# Antibody Fv changes against a yeast threonine dehydratase domain

The target is the ACT-like domain of mitochondrial threonine dehydratase from Saccharomyces cerevisiae.

Target sequence: VFMLVTLPDVPGAFKKMQKIIHPRSVTEFSYRYNEHRHESSSEVPKAYIYTSFSVVDREKEIKQVMQQLNALGFEAVDISD

Starting Fv, numbered sequentially along each chain: VH: EVQLVQSGAEVKKPGSSVKVSCKASGGTSKRDEMSWVRQAPGQGLEWMGVIIPVVGAADYAQKFQGRVTITADESTSTAYMELSSLRSEDTAVYYCARIVILERAFVYAYWGQGTLVTVSS VL: NFMLTQPHSVSESPGKTVTISCTRSSGSIEDDPVQWYQQRPGSAPTTVIYRDDKRPSGVPDRFSGSIDSSSNSASLTISGLKTEDEADYYCQSIDKNRGIHVFGGGTKLTVL

The two are predicted to dock like this:
Amino acid sequence: VFMLVTLPDVPGAFKKMQKIIHPRSVTEFSYRYNEHRHESSSEVPKAYIYTSFSVVDREKEIKQVMQQLNALGFEAVDISD
Amino acid sequence: EVQLVQSGAEVKKPGSSVKVSCKASGGTSKRDEMSWVRQAPGQGLEWMGVIIPVVGAADYAQKFQGRVTITADESTSTAYMELSSLRSEDTAVYYCARIVILERAFVYAYWGQGTLVTVSS
Amino acid sequence: NFMLTQPHSVSESPGKTVTISCTRSSGSIEDDPVQWYQQRPGSAPTTVIYRDDKRPSGVPDRFSGSIDSSSNSASLTISGLKTEDEADYYCQSIDKNRGIHVFGGGTKLTVL
Repeated sequence: VFMLVTLPDVPGAFKKMQKIIHPRSVTEFSYRYNEHRHESSSEVPKAYIYTSFSVVDREKEIKQVMQQLNALGFEAVDISD
Repeated sequence: EVQLVQSGAEVKKPGSSVKVSCKASGGTSKRDEMSWVRQAPGQGLEWMGVIIPVVGAADYAQKFQGRVTITADESTSTAYMELSSLRSEDTAVYYCARIVILERAFVYAYWGQGTLVTVSS
Repeated sequence: NFMLTQPHSVSESPGKTVTISCTRSSGSIEDDPVQWYQQRPGSAPTTVIYRDDKRPSGVPDRFSGSIDSSSNSASLTISGLKTEDEADYYCQSIDKNRGIHVFGGGTKLTVL
């Protein structure tokens, strides 16, 4: 599973994301922050996390991970090809 | 194979705007980002901005903040760059490029053919 | 923000070896992967090195990349130089903490 997770650049956000993915094996991990976004009223620095991790039941586990991330206010998109 | 085809050359007057299109063909990936880079005559490559199409998040070089807008239409696999308040120093070849993640590096793997925009009185 | 500084031009004879430097102005060159692009006159750039020292498929093995932490620089080395290597070369990196894409100023390689 390959996922793009958008996190706010605030203390503890990255660790919270890791706890939701754990104990799954992370096979790819790339990220970048941005200091500036396209102008909007919600302009807060963001981190864009491109991650892949191993799953056993793809449909169930993707849904669970995305629901847990969304519950924290983290945007999650399935970018698997 | 991925190909990026840009709109044709344009001649513009100072103070006007230009919108350059970039259509991807040969397959798309939700993981890819689309970047815009320009090159003034005889000059180097200058980054303008980038978009992450799946989330619609764009970011711009500080120099262009307020004058550039980058958008994407996933249904047509087309990205757009619009530059406003044109000046003669905006005369350049404008490239779109598709950024691919290779081994944790963000790589400008595919480039459009370039679009010459000439700004003259 | 950091800058990437390259020599404006270099020249060398066919069959010889040339090295093009790319010096990072702040922060460590090791922090963000460095790419190298070749641009022939009238053409769009193409990738010759990614992630410091990797060659894309189809790029001859006479192209190599390296990182030197002590000088805070990356280098592109072209051995067995051919006239077809005459082009502009750009290093590039991304400041991952700011999301800023940085290109070096470019180096014009002349093969005499």

All structures and binding outcomes here come from prediction, and none has been measured.

## Leucine in place of heavy-chain Glu33, threonine in place of Ala105

What follows from changing CDR-H1 and CDR-H3 together?

Prediction: This mutant is a far better predicted binder and becomes the parent sequence. Glu33 makes a salt bridge with target Arg32 and a hydrogen bond to target Tyr50. In a shifted pose, Leu33 instead rests against target Tyr33 and Tyr50, whose rings plausibly suit a nonpolar neighbour. Thr105 grazes target Phe29 and Tyr31, where alanine has no lasting contact. Neither change can be credited alone.

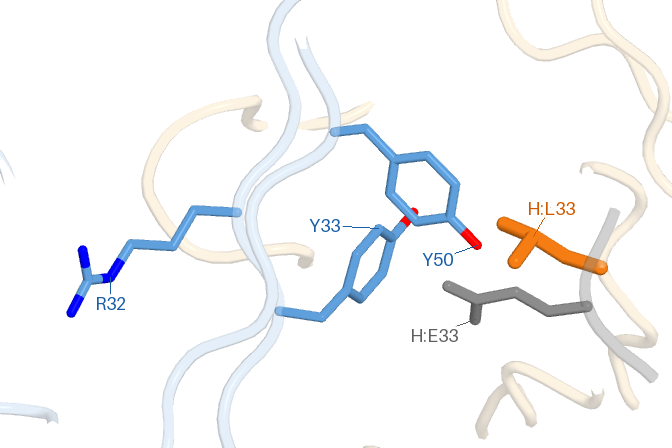
Leucine (orange) in place of heavy-chain Glu33 (gray), with target Arg32, Tyr33 and Tyr50 (blue). The close-ups each come from a single predicted structure, whose polar contacts are dashed; a bond that most other predictions lack is treated as absent in the text.

## Glutamate in place of light-chain Arg51

What does reversing this CDR-L2 charge do?

Prediction: It is predicted to impair binding, so the parent sequence stays. Arginine forms a salt bridge with target Glu28, whereas glutamate finds no steady partner. Losing that charge pair is the likely cost.

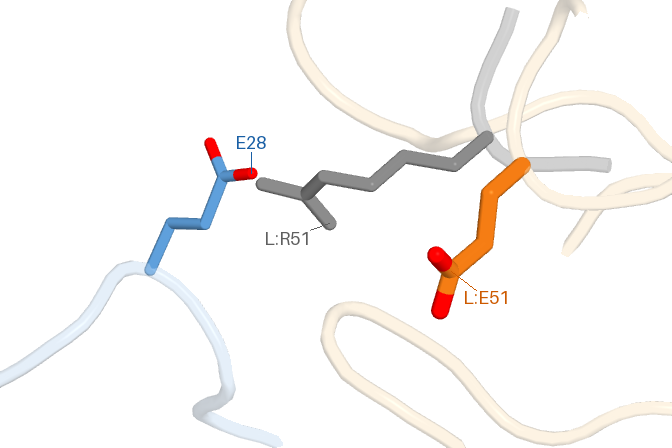
Glutamate in place of light-chain Arg51, with target Glu28.

## Glutamate in place of heavy-chain Arg104

How does a charge reversal fare in CDR-H3?

Prediction: The mutant is a poorer predicted binder and is dropped. Both side chains lie against target Thr27 and Phe29, so local contacts do not explain the result. Elsewhere, heavy-chain Asp59 loses its contacts with target Tyr33 and Asn34.

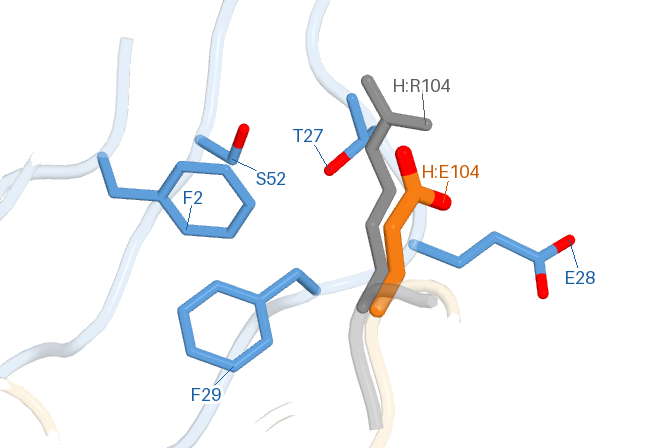
Glutamate in place of heavy-chain Arg104, with target Thr27, Glu28 and Phe29.

## Glutamate in place of heavy-chain Val54, threonine in place of Val55, tyrosine in place of Phe106

What happens when CDR-H2 and CDR-H3 become more polar?

Prediction: The combination is predicted to be very harmful and is discarded. In the parent sequence, Val54 brushes target Leu4 and Val77, Val55 meets target Leu4 and Tyr48, and Phe106 sits against target Phe29, Tyr31 and Tyr50. Polar groups may suit these hydrophobic contacts badly, but the mutant cannot be placed reliably, so its contacts are unknown.

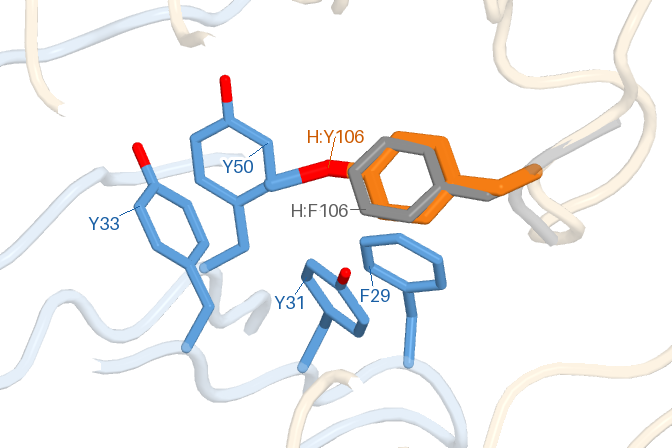
Tyrosine in place of heavy-chain Phe106, with target Phe29, Tyr31, Tyr33 and Tyr50.

## Threonine in place of light-chain Ile94

How does a smaller, polar residue do at this CDR-L3 position?

Prediction: The change is predicted to be harmful and is not kept. Threonine preserves isoleucine's packing with target Tyr31 and adds a backbone hydrogen bond to it. That bond may not repay the loss of nonpolar surface, and heavy-chain Asp59 also parts from target Tyr33 and Asn34.

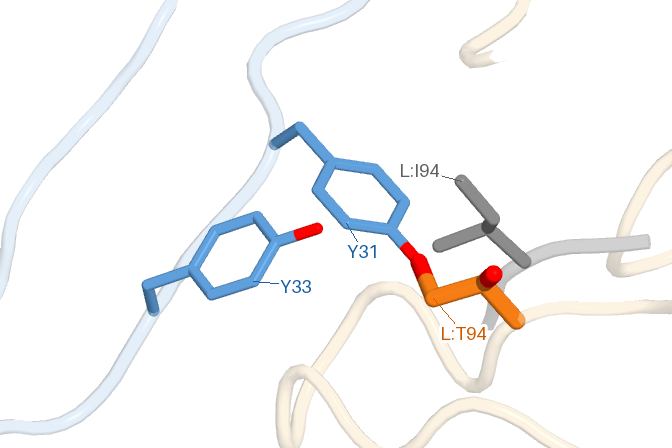
Threonine in place of light-chain Ile94, with target Tyr31 and Tyr33.

## Aspartate in place of light-chain Asn97

What comes of adding a negative charge to CDR-L3?

Prediction: A poorer predicted binder results, and the parent sequence stands. Either residue only skims target Arg32, and no salt bridge forms despite the opposite charges. The contacts leave the decline unexplained.

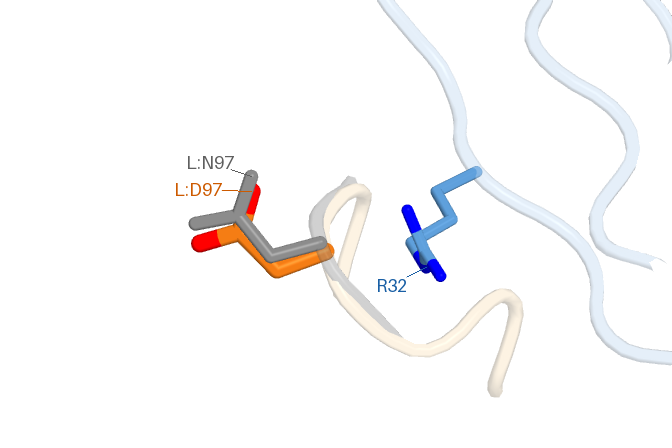
Aspartate in place of light-chain Asn97, with target Arg32.

## Leucine in place of light-chain Gly99

What if this CDR-L3 position gains a side chain?

Prediction: Leucine is predicted to impair binding, so glycine stays. Leucine touches target Tyr31 through Asn34, but glycine's backbone hydrogen bond to the backbone of target Arg32 disappears. The added bulk probably prevents the close approach that this pairing needs.

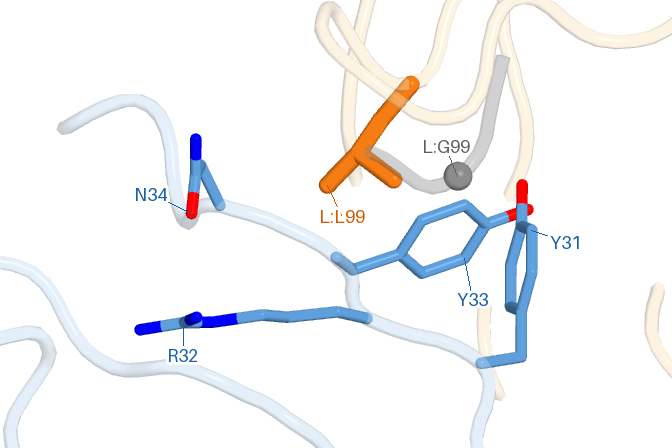
Leucine in place of light-chain Gly99, with target Tyr31, Arg32, Tyr33 and Asn34.

## Methionine in place of light-chain Ile94, lysine in place of Asn97

How do longer, flexible side chains fare in CDR-L3?

Prediction: The pair is predicted to be harmful and is set aside. Position 94 still meets target Tyr31 and position 97 still grazes target Arg32, offering no clear cause. Farther away, heavy-chain Val55 loses target Leu4 while neighbouring Val54 picks it up.

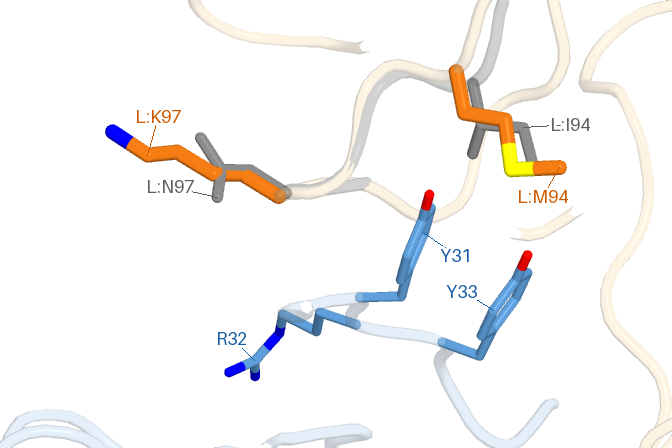
Methionine and lysine in place of light-chain Ile94 and Asn97, with target Tyr31, Arg32 and Tyr33.

## Glutamate in place of heavy-chain Leu33 and Arg104, alanine in place of Thr105

What if two starting residues return alongside an acidic position 104?

Prediction: This is a far poorer predicted binder and is not carried forward. The pose shifts, and Glu33 regains the salt bridge with target Arg32 but lacks leucine's contact with target Tyr33. Glu104 gives up target Thr27 and hydrogen-bonds to the backbone of target Phe29, while Ala105 has no steady partner. The polar bonds seem a poor exchange for the earlier packing.

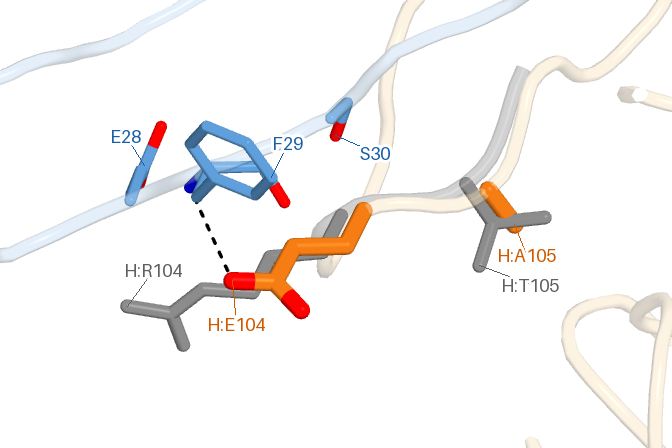
Glutamate and alanine in place of heavy-chain Arg104 and Thr105, with target Glu28, Phe29 and Ser30 and the old binder overlaid on the new pose.

## Serine in place of heavy-chain Arg104

What does a small, neutral residue do here in CDR-H3?

Prediction: Serine is predicted to improve binding and joins the parent sequence. It keeps arginine's contact with target Phe29 and drops the one with target Thr27. Since glutamate fares worse than arginine, the benefit may come from being small and uncharged, beyond simply removing a positive charge.

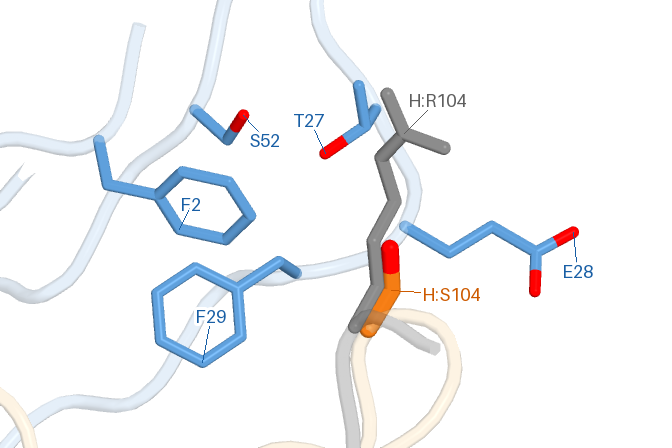
Serine in place of heavy-chain Arg104, with target Thr27, Glu28 and Phe29.

## Isoleucine in place of heavy-chain Val54, valine in place of heavy-chain Ile101, aspartate in place of light-chain Asn97

How does resizing two nonpolar residues combine with a CDR-L3 charge?

Prediction: The mutant is a better predicted binder and becomes the parent sequence. In CDR-H2, Ile54 settles against target Leu4, which valine only brushes. In CDR-H3, Val101 keeps target Phe29 but loses target Phe2. Light-chain position 97 still just reaches target Arg32. Fuller packing at target Leu4 may contribute, though no change is isolated here.

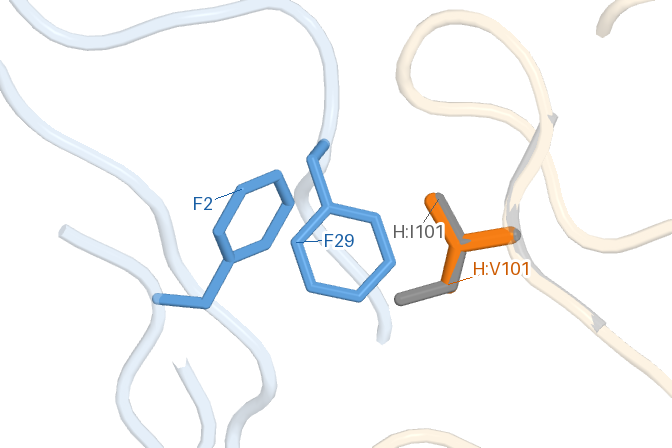
Valine in place of heavy-chain Ile101, with target Phe2 and Phe29.

## Asparagine in place of light-chain Asp97

What happens when only the CDR-L3 change is undone?

Prediction: Predicted binding is about the same, and the parent sequence keeps aspartate. Both residues make only glancing contact with target Arg32. This suggests that the preceding gain comes from one or both heavy-chain changes.

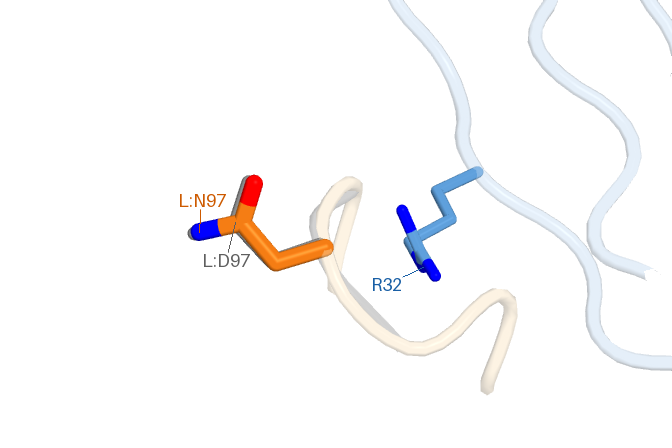
Asparagine in place of light-chain Asp97, with target Arg32.

## Threonine in place of heavy-chain Ser104

What does an extra methyl group do in CDR-H3?

Prediction: It is predicted to be harmless but brings no gain, so serine remains. Both residues lie against target Phe29, consistent with a position that accepts small, neutral side chains.

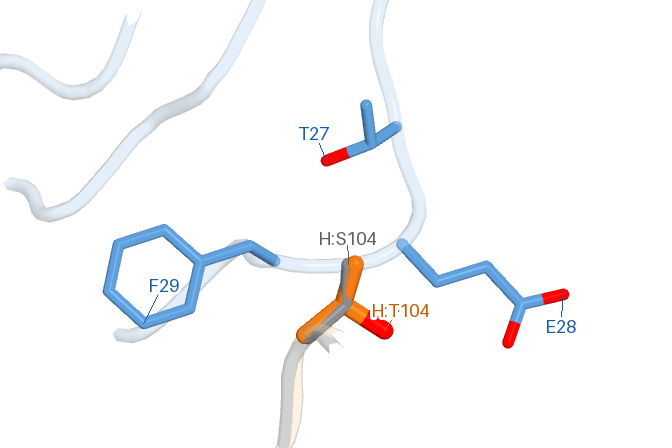
Threonine in place of heavy-chain Ser104, with target Thr27, Glu28 and Phe29.

## Arginine in place of heavy-chain Ser104, aspartate in place of light-chain Pro33, methionine in place of light-chain Lys96

What follows from altering charges across three loops?

Prediction: Together the changes are predicted to impair binding greatly, and none is kept. Arg104, already less favored than serine, adds hydrogen bonds to target Thr27 and Ser52. In CDR-L1, neither proline nor aspartate has a steady contact. In CDR-L3, Met96 meets target Phe29 but loses lysine's packing with target Tyr31 and its hydrogen bonds to the target backbone at Glu28 and Arg32, plausibly part of the cost.

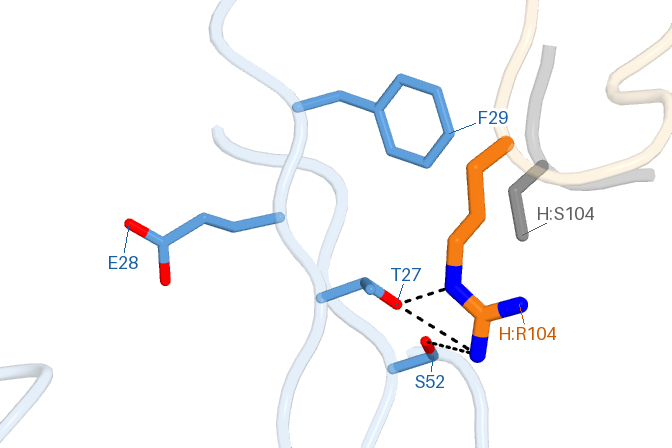
Arginine in place of heavy-chain Ser104, with target Thr27, Phe29 and Ser52.

## Glutamate in place of heavy-chain Leu33, serine in place of Thr105, proline in place of Val107

How does an acidic position 33 fare with these CDR-H3 changes?

Prediction: The result is a much poorer predicted binder, leaving the parent sequence unchanged. Glu33 again trades target Tyr33 for a salt bridge with target Arg32 in a shifted pose, and heavy-chain Val50 and Ile52 lose that tyrosine too. Position 105 grazes target Glu28 instead of Tyr31. Position 107 has no steady contact either way, though proline could reshape the loop.

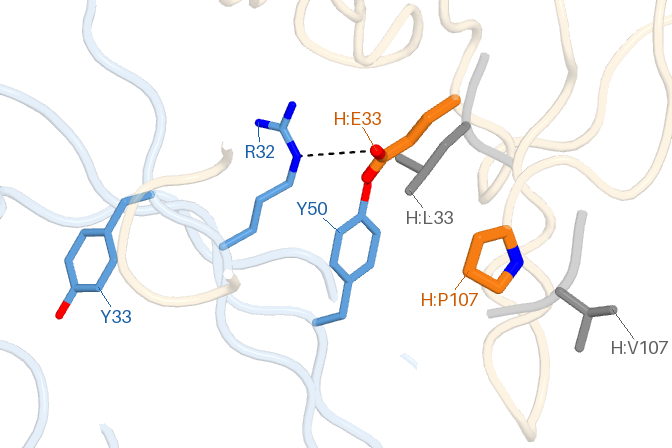
Glutamate and proline in place of heavy-chain Leu33 and Val107, with target Arg32, Tyr33 and Tyr50.

## The changes carried forward

The best design carries heavy-chain Leu33, Ile54, Val101, Ser104 and Thr105, plus light-chain Asp97. It is a far better predicted binder than the starting Fv, with a confidently modelled interface.

Final sequence: VH: EVQLVQSGAEVKKPGSSVKVSCKASGGTSKRDLMSWVRQAPGQGLEWMGVIIPIVGAADYAQKFQGRVTITADESTSTAYMELSSLRSEDTAVYYCARIVVLESTFVYAYWGQGTLVTVSS VL: NFMLTQPHSVSESPGKTVTISCTRSSGSIEDDPVQWYQQRPGSAPTTVIYRDDKRPSGVPDRFSGSIDSSSNSASLTISGLKTEDEADYYCQSIDKDRGIHVFGGGTKLTVL

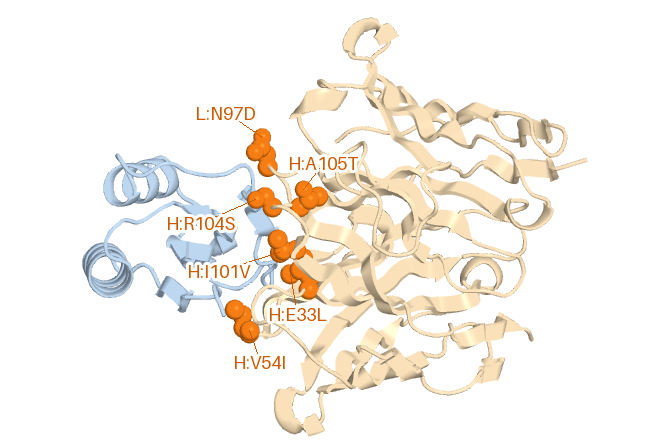
The final complex, with the target pale blue, the binder pale orange and side chains that differ from the start as orange spheres.

## What does this target want from a binder?

The predictions favor nonpolar packing against the target's aromatic residues. Heavy-chain Leu33, Val50 and Ile52 gather around target Tyr33, and heavy-chain Phe106 covers target Phe29, Tyr31 and Tyr50. Heavy-chain Ile54 and Val55 meet target Leu4, while light-chain Ile94 meets target Tyr31. Beside target Phe29, heavy-chain position 104 does best with serine or threonine.

Among polar contacts, they favor light-chain Arg51 opposite target Glu28, and light-chain Gly99 and probably Lys96 paired with the backbone of target Arg32.

They disfavor bulk at light-chain 99 and long, charged residues at heavy-chain 104. Judging from combined changes only, they also disfavor glutamate at heavy-chain 33, despite its salt bridge, and added polarity across heavy-chain 54, 55 and 106.